User: The target is a cupin 2 conserved barrel domain-containing protein from Lactobacillales.

Target sequence: MKLNLPELVNYHNQQIASRSLAKKLGITAQMLVYALDEGESISQESSSQVKLIEVLEGDLAVELADNTKETLSALDLLTIPAGQKHGLMALTRCKFLQLEL

Starting nanobody: QVQLQESGGGLVQAGGSLRLSCAASGRINGLNVSGWYRQAPGKEREFVATISFLDKPDYADSVKGRFTISRDNAKNTVYLQMNSLKPEDTAVYYCAAIVYKYNRATGKLIPISAYWGQGTQVTVSS

Predicted starting complex, target first:
């Protein structure tokens, strides 16, 4: 099965949109595609599993628990260790893939 | 046009507490950093506290451990809890919100607009 990931979600003004892909792909890992309007954020959270974030388009700021800040652009990949709190902010309209392993 | 309105100022004895509120008349969209600044008579306006668009606070050294900034996005309101007040905290306190734009070419956040309240007087008596 071939998917174009950015086409699976649309931007909406002042909104976050997401789509789960695990069932569609027949996998057990949680896999989502996100679209964030500029300035939208996902507040500090953590996962019991390692989280992978790959930016598909636009620019995403990631703030880690130790106040380390990363700016991700298209094709950048970031791993977040299990249990580590993090926040996400769209610096521009952005789409990203999130995988929990 | 969004307007900011401070409340909660007043006269308090040293060692007392006050809670300032900053209500926005509408939603401030975009990359918004909100905060508090203060100005005592004959002095320049100085930074007190900010809260980032990821809800991370930052404080001036003179208020760390005594003041707490917080935000309620559902109410478009920013708060400053001021404990253990000292006479040197006496000032007009201004609420501000600064909206930024990300410049991909430079990797920098550029301020594009600023909103200021009219200020609220805090007076701490000895």
């Amino acid at each position: 099965m071939k998917l174009n990931l950015p086409e699976l979600v649309n931007y909406h003004n002042q909104q976050i949109a997401s789509r789960s892909l695990a069932k569609k792909l027949g996998i057990t890992a949680q896999m989502l595609v996100y679209a964030l309007d500029e300035g939208e954020s996902i507040s500090q959270e953590s996962s019991s599993q390692v989280k992978l974030i790959e930016v598909l388009e636009g620019d995403l700021a990631v703030e880690l628990a130790d106040n380390t800040k990363e700016t991700l652009s298209a094709l950048d990949l970031l791993t977040i260790p299990a249990g580590q709190k993090h926040g996400l902010m769209a610096l521009t309209r952005c789409k990203f893939l999130q995988l929990e392993l | 046009q969004v307007q900011l309105q401070e409340s909660g100022g007043g006269l308090v004895q040293a060692g007392g507490s006050l809670r300032l509120s900053c209500a926005a008349s509408g939603r401030i969209n975009g990359l918004n950093v909100s905060g508090w600044y203060r100005q005592a008579p004959g002095k320049e306006r100085e930074f007190v506290a900010t809260i980032s668009f990821l809800d991370k606070p930052d404080y001036a050294d003179s208020v760390k451990g005594r003041f707490t900034i917080s935000r309620d996005n559902a109410k478009n309101t920013v708060y400053l809890q001021m404990n253990s007040l000292k006479p040197e905290d006496t000032a007009v306190y201004y609420c501000a919100a600064i909206v930024y734009k990300y410049n991909r070419a430079t990797g920098k956040l550029i301020p594009i607009s600023a909103y200021w309240g009219q200020g609220t007087q805090v007076t701490v008596s000895s």

Where is the site?

Expert: It spans strands and nearby loops. Numbering sequentially along each chain, binder L31 (CDR1), F53 and L54 (CDR2), and Y102 (CDR3) cover a hydrophobic patch around target M89 and L91. Binder R27, K101 and R104 form salt bridges with target E40, E38 and D59, respectively. All structures and outcomes here are computed predictions, not measurements.

User: What would you expect from Y102R and R104T in the first round?

Expert: Much weaker binding, likely. In the starting design, Y102 rests against target D59, L91 and T92, while R104 pairs with D59. The variant has no reliable pose. Losing the ring, the salt bridge or both could be responsible.

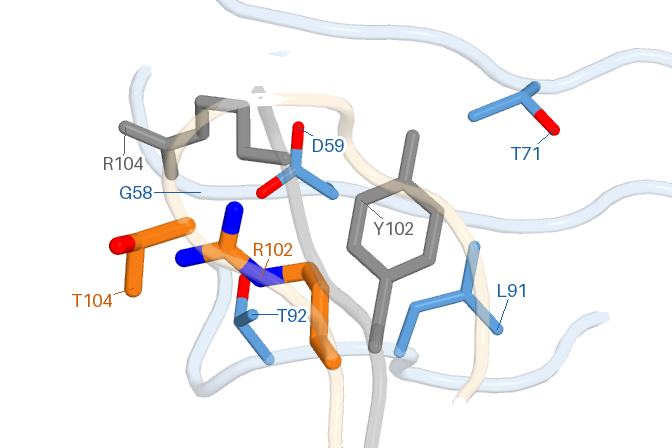
Y102R and R104T overlaid on the earlier pose, with old side chains gray, new ones orange, and target residues including D59, L91 and T92 blue. Dashes in these pictures mark polar contacts in a single prediction; a bond that most other predictions lack is treated as absent in the text.

User: Do Y102F and L109I undermine what the working design does well?

Expert: Yes, predicted binding drops. Phenylalanine keeps the ring but lacks the hydroxyl, which may suit the polar surroundings of target D59 and T92. However, L109 in CDR3, which grazes target L91, changes too, and the pose is too uncertain to separate their effects.

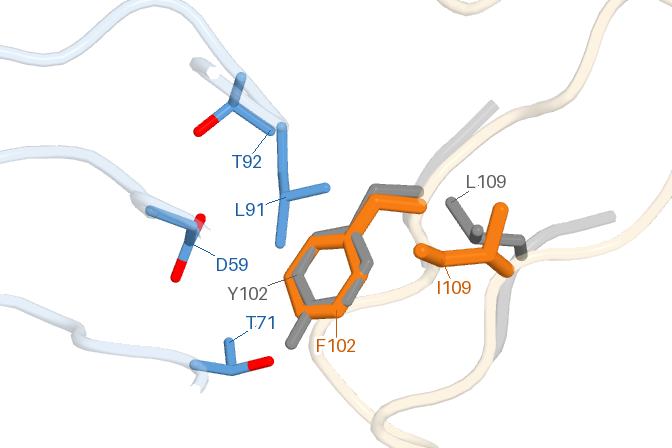
Y102F and L109I beside target D59, L91 and T92.

User: Do R27K and K101N leave binding unchanged?

Expert: No, predicted binding falls sharply, with no dependable pose. Lysine keeps the charge that R27 offers target E40, but asparagine cannot replace K101's salt bridge to target E38. That makes K101N a plausible cause, though it is not isolated.

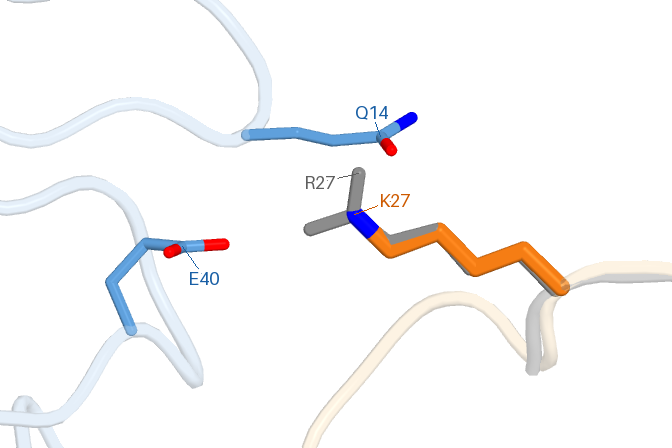
R27K overlaid on the earlier pose, near target Q14 and E40.

User: What would you expect from N29H and D55S?

Expert: Expect roughly unchanged binding. In CDR1, H29 lies against target Q14 as asparagine does and adds a hydrogen bond to it. In CDR2, D55S gives up only a glancing contact with target S43. Neither mutation is kept.

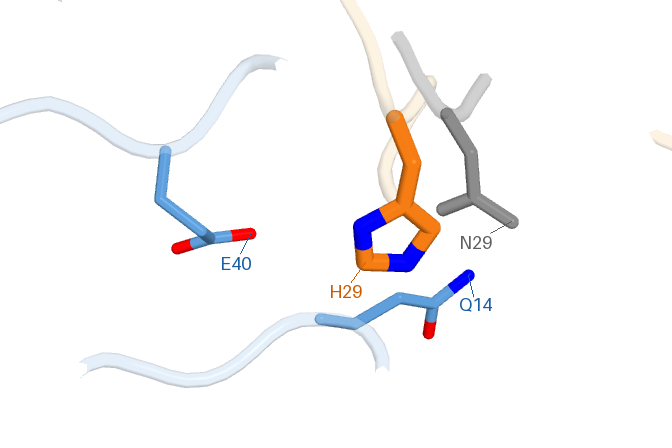
N29H beside target Q14 and E40.

User: Do R27L and L109Q undermine the working design?

Expert: Yes, severely, according to the prediction. Leucine cannot reproduce R27's hydrogen bond to target Q14 or salt bridge to E40, and glutamine puts a polar group at a position bordering target L91. The variant cannot be placed reliably, so the cause stays open.

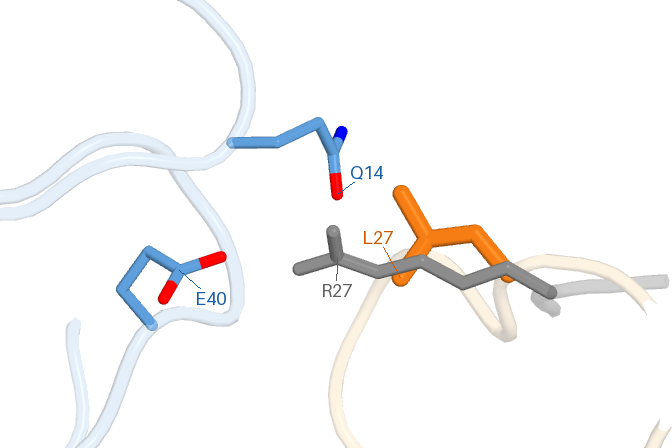
R27L near target Q14 and E40.

User: Does R27V alone leave binding unchanged?

Expert: Yes, predicted binding is about the same, and the mutation is not kept. Valine only brushes target Q14 and loses the salt bridge to E40. Arginine thus seems dispensable, so the earlier losses involving position 27 may reflect the accompanying mutations or the particular replacement.

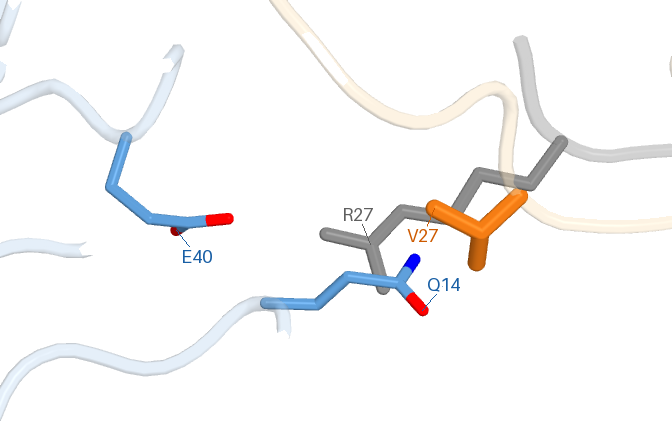
R27V with target Q14 and E40.

User: What would you expect from D55S with Y102R?

Expert: Much weaker binding, probably, and no clear pose emerges. D55S is tolerated alongside N29H, so suspicion falls on Y102R. A flexible, charged side chain may be a poor substitute for a ring against target L91, even with acidic D59 nearby.

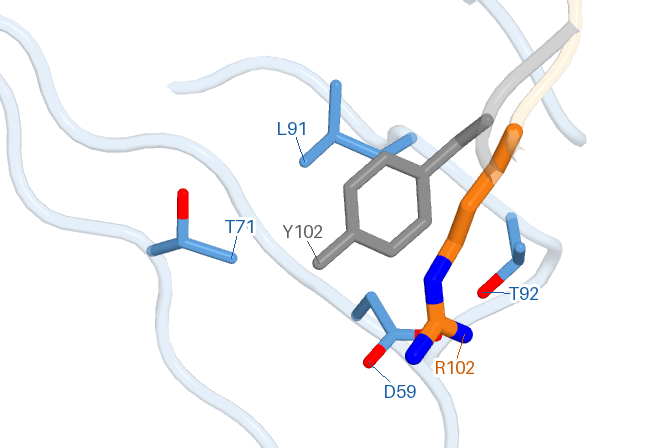
Y102R overlaid on the earlier pose, near target D59, L91 and T92.

User: Do R27L and L31A undermine the working design?

Expert: Yes, modelled binding is far weaker and the placement uncertain. L31 normally sits against target G39, M89 and L91, and alanine is probably too short to fill that space. R27L may also contribute.

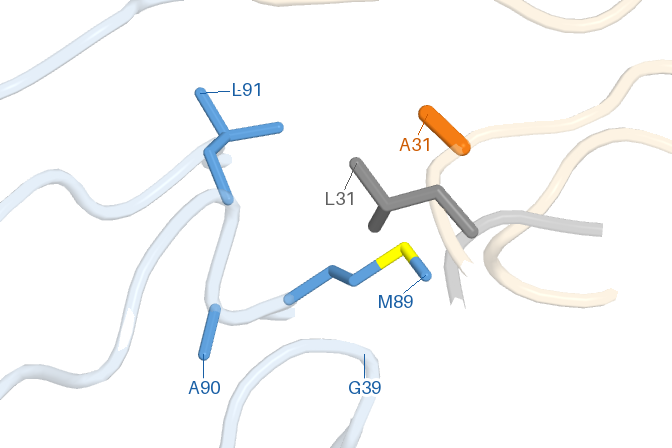
L31A beside target G39, M89 and L91.

User: Does L54F leave binding unchanged?

Expert: No, predicted binding goes up. Phenylalanine keeps leucine's contacts with target E63, G87, L88 and M89 and also reaches A61, while binder K56 gains a hydrogen bond to target N67. The broad, flat ring probably covers these strands more fully. L54F enters the working design.

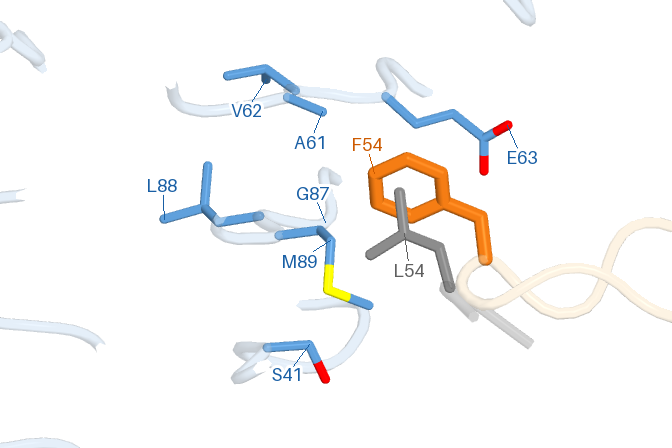
L54F among target A61, E63, G87, L88 and M89.

User: What would you expect from K101G and Y102E?

Expert: Expect far weaker binding, with no trustworthy pose. These mutations remove the salt bridge to target E38 and the ring against target L91. The new glutamate may also be repelled by target D59.

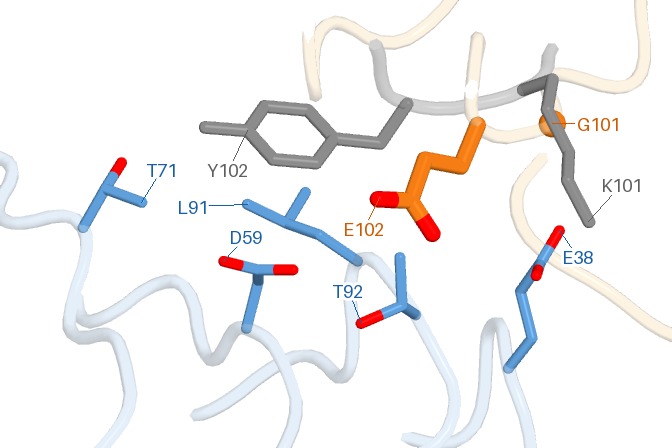
K101G and Y102E overlaid on the earlier pose, near target E38, D59 and L91.

User: Do S34M and K56N undermine the working design?

Expert: No, the variant is predicted to keep pace, though it is not adopted. Position 34 in CDR1 makes no lasting target contact either way. K56 leans on target E63 and hydrogen-bonds to N67, whereas N56 hydrogen-bonds to E63, perhaps an even trade.

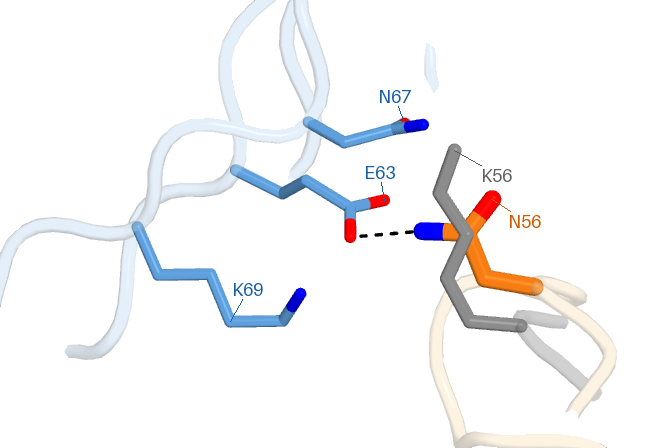
K56N near target E63, N67 and K69.

User: Do R27Y and N29S leave binding unchanged?

Expert: No, computed binding improves, and both are kept. Y27 rests on target Q14 in place of arginine's salt bridge to E40. S29 gives up asparagine's contacts with Q14 and skims target E38 and G39. Binder G30 gains a backbone-to-backbone hydrogen bond with target G39, and F54 reaches target V62. Together, the mutations may let CDR1 settle against the strand.

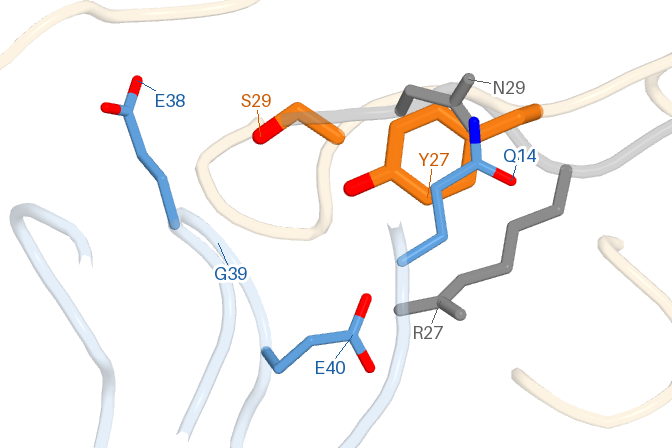
R27Y and N29S with target Q14, E38, G39 and E40.

User: What would you expect from Y27R and F54Y?

Expert: Weaker binding, likely. R27 regains its salt bridge to target E40, but Y54 leaves target A61, V62, G87, L88 and M89, lying against E63 and K69. The added hydroxyl may be hard to bury where phenylalanine fits, although this round does not isolate it.

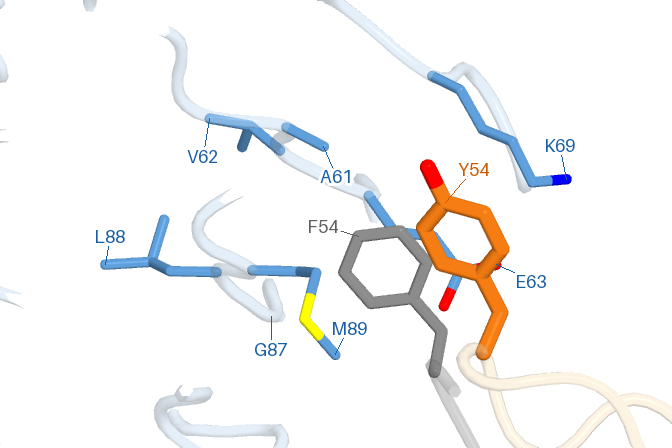
F54Y among target A61, E63, K69 and M89.

User: Do L31S and F53V undermine the working design?

Expert: Yes, the predicted loss is large. S31 still meets target M89 but loses L91, V53 only grazes target S41 and M89, and F54 slips off target A61 and V62. Binder Y27 gains a hydrogen bond to target E40 and binder L109 settles on target L91, but these apparently cannot offset thinner hydrophobic coverage.

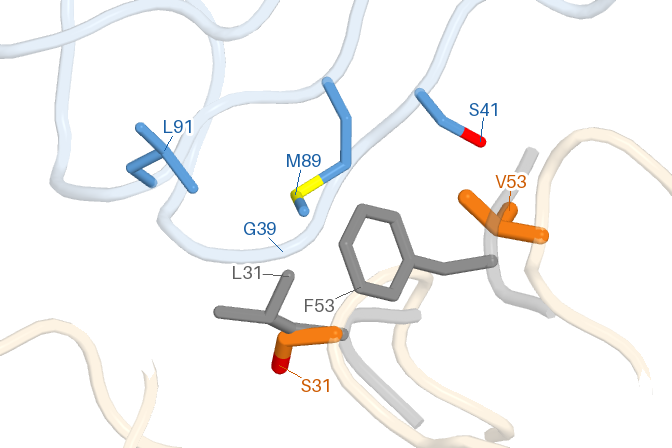
L31S and F53V beside target S41, M89 and L91.

User: Do F54R and D55Y leave binding unchanged?

Expert: No, predicted binding drops steeply and the binder shifts position. R54 exchanges phenylalanine's broad packing for faint contacts with target Q44, E63 and K69, while position 55 still has no stable partner. A charged side chain probably suits the ring's site poorly.

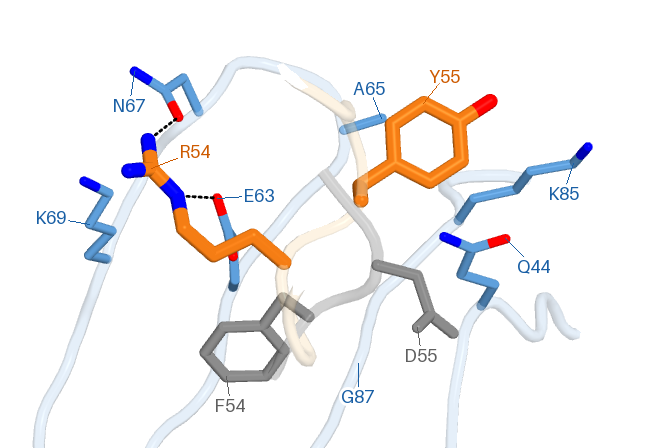
F54R and D55Y near target Q44, E63 and K69.

User: What would you expect from L31I and S52D?

Expert: Stronger binding, probably, and both are kept. I31 retains target M89 and L91 and adds E38 and G39, so its different branching may fit better. Y27 gains a hydrogen bond to target E40 and S29 meets target Q14, though G30's backbone bond is lost. Position 52 in CDR2 has no persistent target contact before or after, but an indirect contribution remains possible.

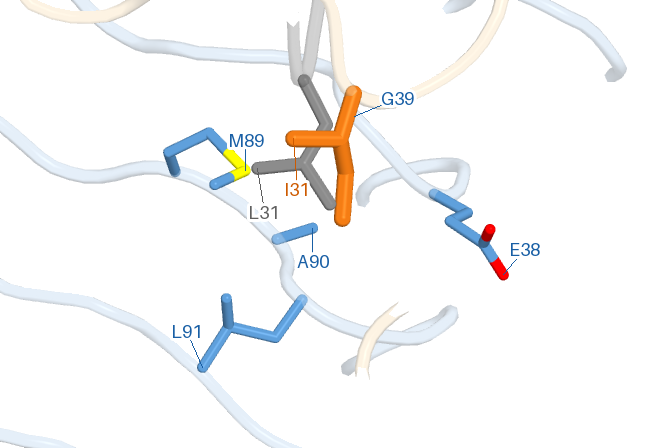
L31I among target E38, G39, M89 and L91.

User: Which design ranks best overall?

Expert: The one carrying R27Y, N29S, L31I, S52D and L54F. It is predicted to be far better than the start, with moderate confidence in its interface.

Its sequence: QVQLQESGGGLVQAGGSLRLSCAASGYISGINVSGWYRQAPGKEREFVATIDFFDKPDYADSVKGRFTISRDNAKNTVYLQMNSLKPEDTAVYYCAAIVYKYNRATGKLIPISAYWGQGTQVTVSS

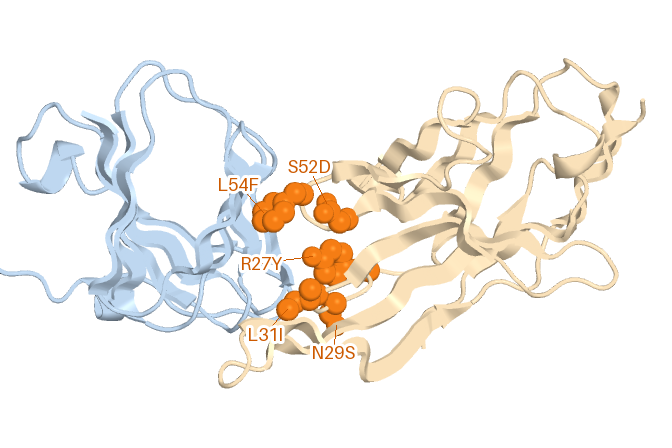
The final complex, with the target pale blue, the binder pale orange, and side chains that differ from the start as orange spheres.

User: What does this target want from a binder?

Expert: The predictions favor a hydrophobic center over target M89 and L91: a branched aliphatic residue at binder position 31, phenylalanines at 53 and 54, and tyrosine at 102. Only L54F shows its benefit in isolation.

Around that center, they favor positive charges facing the target's acids, with binder K101 at E38, R104 at D59 and the seemingly more replaceable K56 at E63. Near target Q14 and E40, binder position 27 needs no charge, and tyrosine paired with a small serine at 29 does well.

They argue against shrinking 31 and 53, putting polar or charged groups at 54, replacing Y102, or stripping the CDR3 salt bridges, although each of these warnings rests on paired mutations.